# Designing a minibinder against a periplasmic protein

Target, a periplasmic protein: MHGRLYLIALLLAGPALASEPSRYSYDEAPTDGYMYAVRYKQAKLACESLPDDLEADYAKAMRLTKEANPEFERTFVKGLAADLRWRKPATPEDQHLECDQSQHALRVTVSLARQWFPGAW

Starting binder: PLAEARRRFRAAKSNSERVAIVKEALEREGFDPNDDEFQIFMFKVSRLLFELEEKEADKREARR

Here is the predicted structure of the unmutated complex.
């Protein structure tokens, strides 16, 4: 299997990933609905609640991406059904940290959508 | 370090597990998960792995 090549490429791609494309292209990302669903589920599991503004921004990001991605709904449903194998952290401190990281992941996703659809924000 | 992460990556049975392995490897190299670049990278890692999983699932279904 090509796991070594993927891991090496992923670890070496950091500087290249700082340069984001200016426009959304679903041809390169047909499964983005899955990613939106999984990140949302993880945040809901790790956090007792999410800030209202973050929920609204994330919902908007999902709507804009869904409008531009014919596969969004199909893969979103798969993401909602996915078994994340999440386990509650042993301490409240670890759960708080996981919640913070999960919220940050949502905020970065919103930031990507702002770059992809600048006219809509 | 990298060799151990590669071994775990190849042995993993799900893409959620593979994503966690990459995240852990980056943290060991000193990258901060609260940095925007970290989470953008992880988003693209996850996108790639799930697209490959879809491709493999299609091949298995076609063999039935």
């Amino acid at each position: 299997m090509h796991g070594r090549l993927y891991l090496i490429a992923l670890l070496l791609a950091g500087p290249a990933l700082a340069s984001e494309p200016s426009r959304y292209s679903y041809d390169e990302a047909p499964t983005d609905g899955y990613m939106y669903a999984v990140r949302y589920k993880q945040a809901k599991l790790a956090c007792e609640s999410l800030p209202d503004d973050l929920e609204a921004d994330y919902a908007k990001a999902m709507r804009l991406t869904k409008e531009a991605n014919p596969e969004f709904e199909r893969t979103f449903v798969k993401g909602l059904a996915a078994d994340l194998r999440w386990r509650k952290p042993a301490t409240p401190e670890d759960q708080h940290l996981e919640c913070d990281q999960s919220q940050h992941a949502l905020r970065v996703t919103v930031s990507l959508a702002r770059q992809w659809f600048p006219g809509a924000w | 370090p990298l060799a151990e992460a590669r071994r775990r990556f190849r042995a993993a049975k799900s893409n959620s597990e593979r994503v966690a392995i990459v995240k852990e490897a980056l943290e060991r190299e000193g990258f901060d998960p609260n940095d925007d670049e970290f989470q953008i990278f992880m988003f693209k890692v996850s996108r790639l792995l799930f697209e490959l999983e879809e491709k493999e699932a299609d091949k298995r279904e076609a063999r039935r």

All structures and binding effects described here were predicted by computation, not measured.

## N34M

The first variant, N34M, greatly increased predicted affinity. In the binder's loop before helix 3, N34 had offered only a backbone hydrogen bond to target H104. Methionine kept that bond and settled against target D100, Q101 and H104, suggesting that a longer, nonpolar side chain covered surface that asparagine left unused. Binder Q39 also gained a hydrogen bond to target R39, and binder R47 a salt bridge to target E20. This became the baseline.

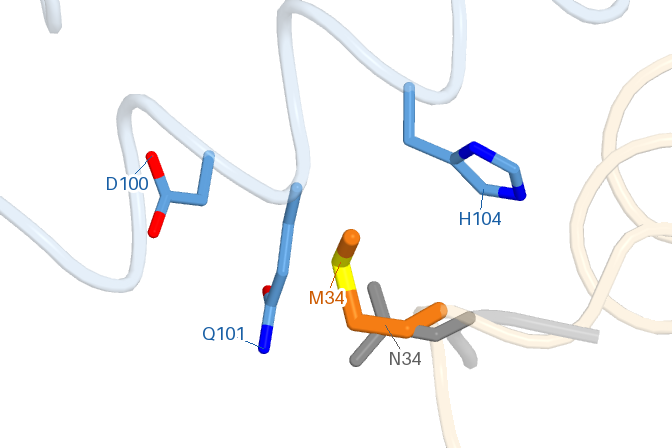
N34M beside target D100, Q101 and H104, with the old side chain gray, the new one orange and target residues blue. The close-ups each come from a single predicted structure, whose polar contacts are dashed; only those that persist from model to model count as bonds in the text.

## F43M

F43M, in binder helix 3, was expected to enhance affinity further. Phenylalanine had touched target M35, R39, L112 and W116, and methionine kept all but W116. The binder shifted: its F9 reached target A13, its S16 hydrogen-bonded to the backbone of target D83, and its I40 met target L112, while its R47 left target E20 and A29. A flexible side chain may have allowed a better overall seating. The change was carried forward.

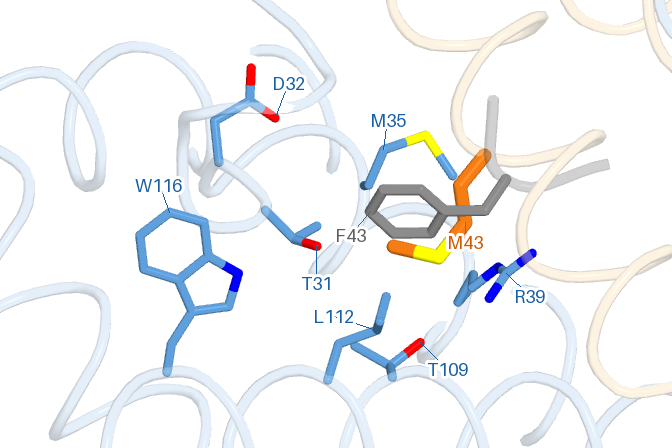
F43M with target M35, R39, L112, W116 and nearby residues.

## M34N

With M34N, predicted affinity fell sharply. Restoring asparagine preserved the backbone bond to target H104 but removed the packing against target D100, Q101 and H104. This supported the idea that the methionine side chain itself mattered, and M34 stayed.

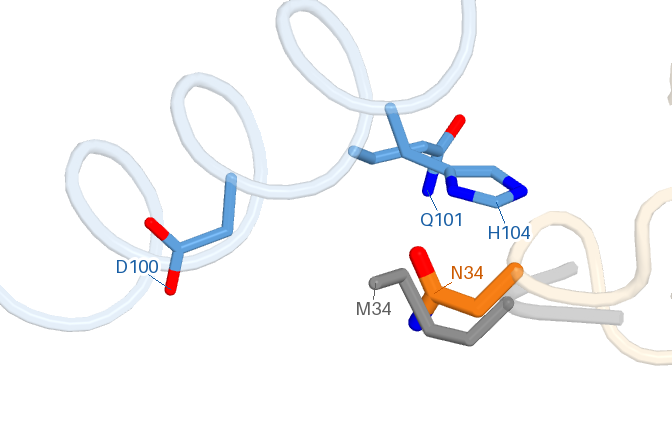
M34N beside target D100, Q101 and H104.

## R47M

R47M was expected to reduce affinity severely. In the baseline, this helix 3 arginine lay against target Y24; with methionine, the binder could not be placed reliably. Arginine had paired with target acids in earlier designs, so its charge may have mattered, though the Y24 contact alone did not explain the result. R47 was retained.

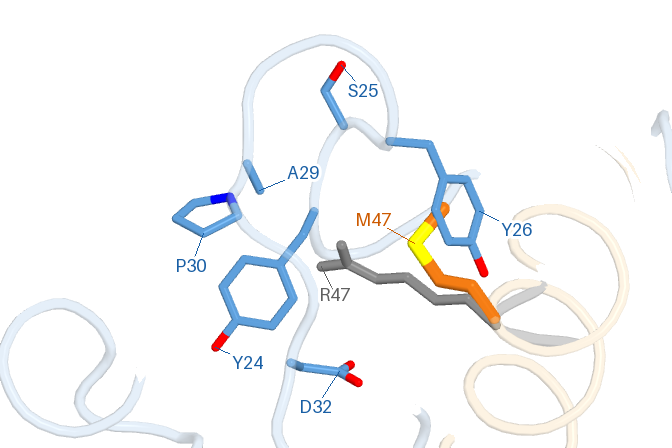
R47M, overlaid on the earlier design's pose, near target Y24, Y26 and D32.

## F31W

Predicted affinity decreased with F31W. From the binder's loop, F31 had nestled among M1, R4, L5 and I8 at the target's N-terminus. Tryptophan held only M1 and L5, probably because its larger ring fitted less well. The baseline stood.

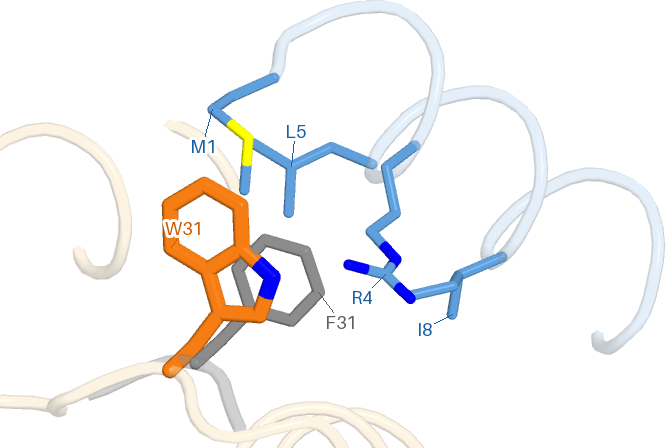
F31W among target M1, R4, L5 and I8.

## F31I

F31I, at the same position, produced a large decrease in predicted affinity. Isoleucine reached only target M1, and binder F41 lost contact with target Y6. Since both replacements were hydrophobic, the site appeared to select for phenylalanine's size and flat shape. F31 remained.

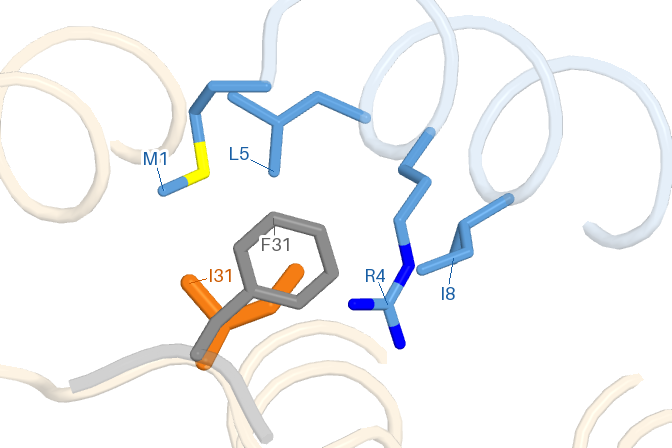
F31I among target M1, R4, L5 and I8.

## E54L

Changing binder E54 to leucine, E54L, lowered predicted affinity substantially. The helix 3 glutamate had formed salt bridges with target R74 and K78. Leucine still touched K78 but could not pair with either charge, the likely cause of the decline. The binder also moved, and its K23 lost a hydrogen bond to target Q101. The change was dropped.

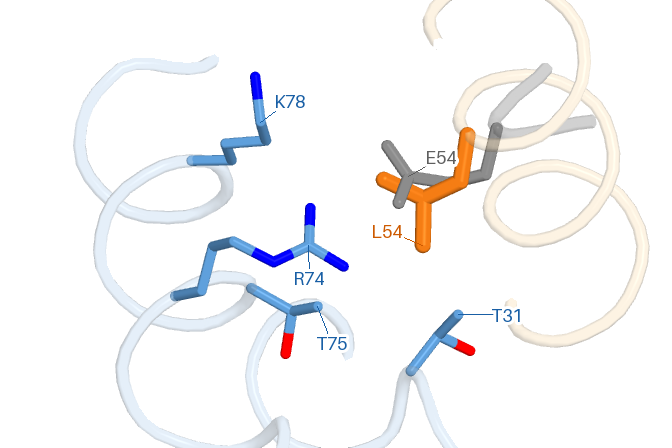
E54L facing target R74 and K78.

## K23N

A steep drop in predicted affinity followed K23N, in binder helix 2. Lysine had hydrogen-bonded to target Q101, whereas asparagine, presumably too short to do so, rested against target W86. Binder L26 also came away from target L5. The baseline kept its lysine.

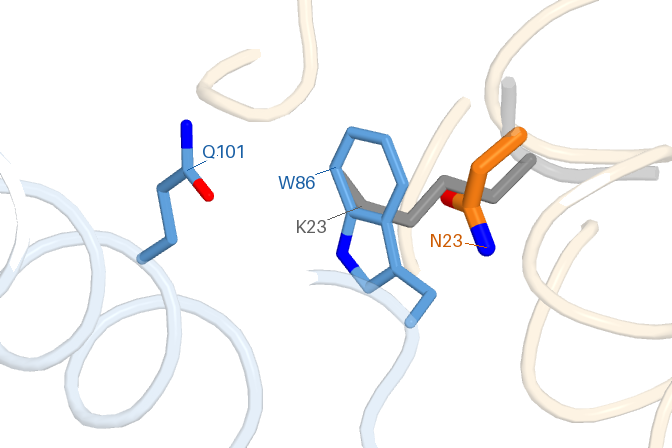
K23N with target W86 and Q101.

## E17W and E37S

Together, E17W and E37S were expected to reduce affinity. In binder helix 2, tryptophan preserved E17's contact with target R85 but not its salt bridge. In helix 3, serine gave up E37's hydrogen bond to target H2 and found no lasting partner. Either loss could have been responsible, and neither change was kept.

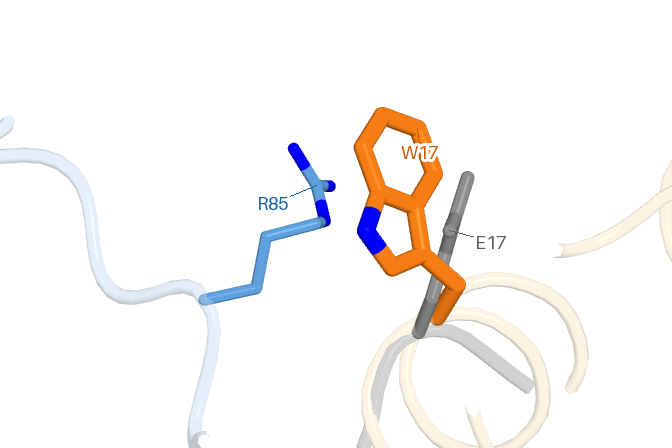
E17W beside target R85.

## A5I and E29D

The variant combining A5I and E29D had much lower predicted affinity. Binder A5, in helix 1, had only grazed target L12, and isoleucine made no persistent contact. Binder E29, in helix 2, had lain against target I8, while the shorter aspartate merely brushed target M1. The binder shifted, losing contacts from its F9, K23 and L26. The effects of the changes could not be separated, and both were discarded.

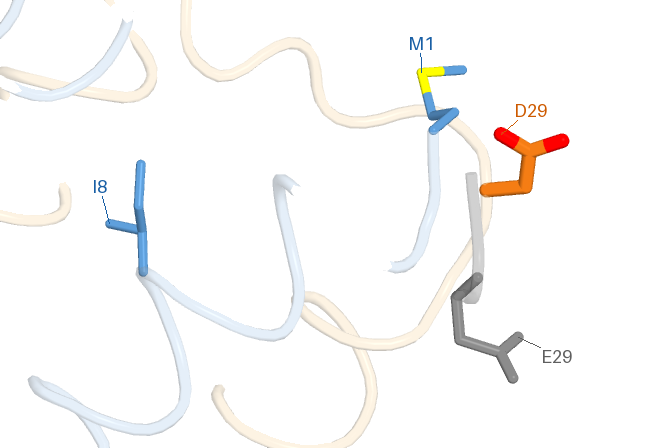
E29D near target M1 and I8.

## V45R

Predicted affinity dropped heavily with V45R. This helix 3 valine had made only marginal contact with target L17, yet arginine left the complex without a dependable model. A long, charged side chain may have been hard to accommodate beside that nonpolar stretch of the target. V45 stayed.

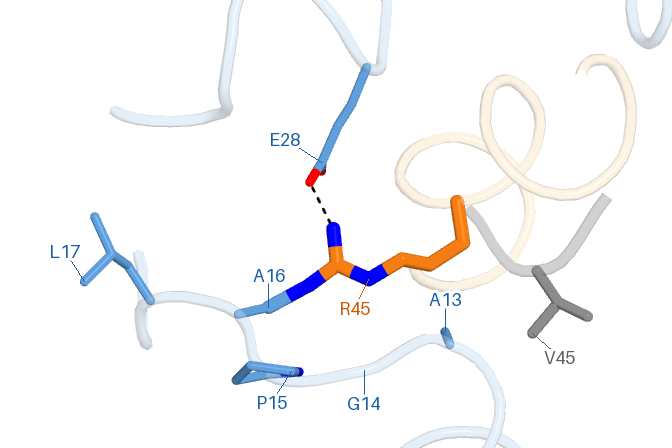
V45R near target A13 through L17 and E28.

## L48V

L48V left predicted affinity essentially unchanged. Valine maintained this helix 3 position's contact with target L17 and added target E20. Elsewhere, binder E51 lost its hydrogen bond to target S22 and binder L52 left target E20, so gains and losses may have balanced. The baseline retained leucine.

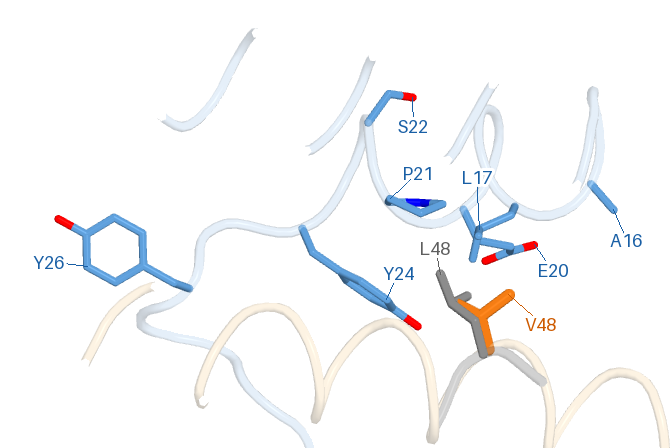
L48V with target L17, E20 and neighboring residues.

## E51L and A57E

Pairing E51L with A57E, both in binder helix 3, increased predicted affinity. Leucine gave up E51's hydrogen bond to target S22 and made no stable contact, while position 57 had none before or after. Binder R47 gained contact with target M35, but binder L52 lost target E20, and binder E54 no longer lay closely against target K78. These contacts did not readily explain the improvement, and neither change could be credited alone. Both entered the baseline.

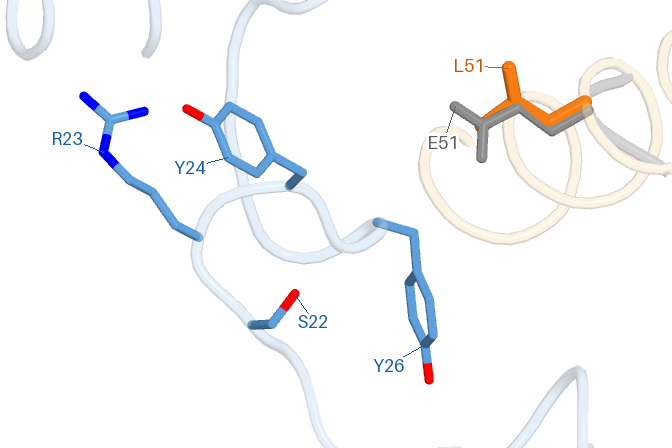
E51L near target S22, R23, Y24 and Y26.

## M43E

M43E was expected to reduce affinity drastically. Binder M43 had sat against target M35, R39 and L112, and with glutamate no convincing binding arrangement emerged. Although target R39 offered a possible charge partner, burying a carboxylate beside methionine and leucine was probably too costly. Both phenylalanine and methionine had supplied nonpolar surface here, and M43 was kept.

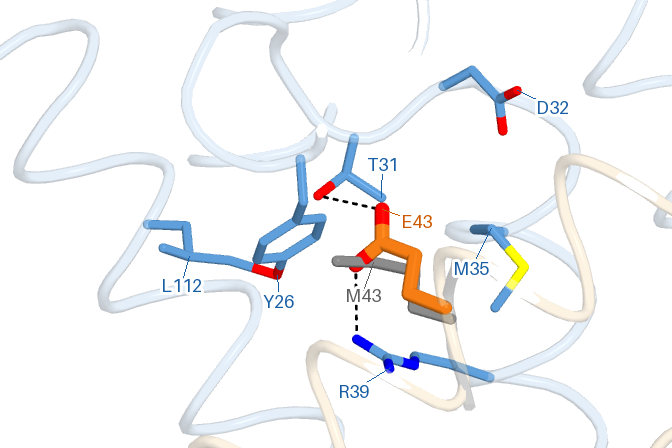
M43E among target M35, R39, L112 and nearby residues.

## L26F

For L26F, the predicted loss of affinity was large. The helix 2 leucine had fitted against target L5 and I8, but the phenylalanine variant could not be positioned with any certainty. The rigid ring may have been too bulky for that space. The baseline was unchanged.

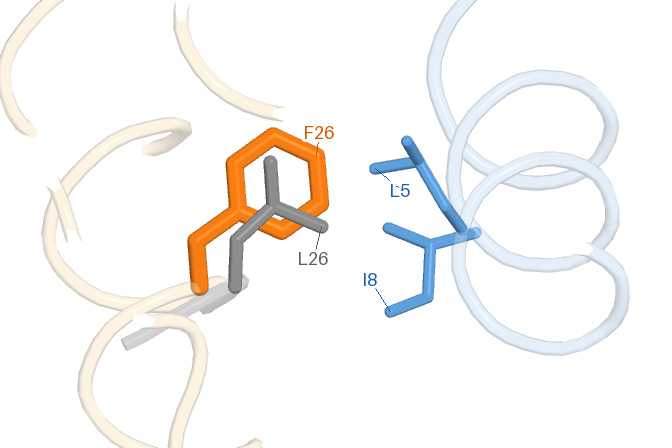
L26F beside target L5 and I8.

## E37K and K44Y

Introducing E37K and K44Y into binder helix 3 strongly reduced predicted affinity. Lysine lost E37's contact with target M1 and its hydrogen bond to target H2, while neither residue at position 44 engaged the target consistently. The binder moved, pulling its R6 and F9 away from target L11, L12 and A13. As with E37S, losing the glutamate was a plausible cause, but it was never tested alone. Neither change was adopted.

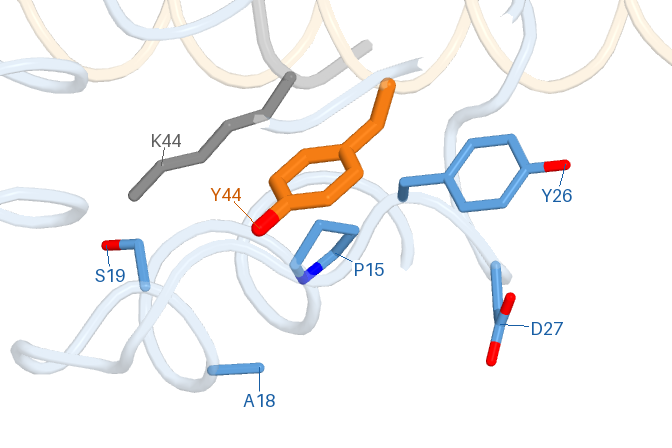
K44Y near target P15, A18, S19, Y26 and D27.

## The best design

The best design carried N34M, F43M, E51L and A57E. Its interface was modelled with confidence, and its predicted affinity was far higher than the starting binder's.

Final binder: PLAEARRRFRAAKSNSERVAIVKEALEREGFDPMDDEFQIFMMKVSRLLFLLEEKEEDKREARR

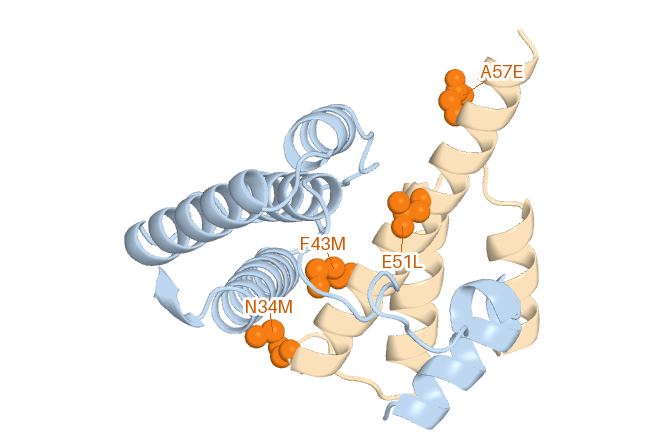
The final complex, with the target pale blue, the binder pale orange and side chains that differ from the start as orange spheres.

## What this target wants from a binder

The predictions favored nonpolar side chains of particular shapes. Methionine at binder position 34 suited the surface around target D100, Q101 and H104, and methionine at 43 suited target M35, R39 and L112. The target's N-terminal residues, especially L5 and I8, were best matched by binder L26 and F31. Near target L17, binder position 48 accepted leucine or valine, while position 45 favored valine over arginine.

Around these patches, the predictions favored long, charged binder residues: E54 for target R74 and K78, K23 for target Q101, and R47, which in the final model paired with target D32 and touched M35. Binder E17 and E37, facing target R85 and H2, also seemed worth keeping, though they were changed only in combinations. L51 and E57 were favored as a pair, without an evident contact to explain why.

The changes to avoid, by these predictions, were glutamate at binder position 43, arginine at 45, phenylalanine at 26, tryptophan or isoleucine at 31, asparagine at 23 or 34, and nonpolar replacements for the charges at 47 and 54.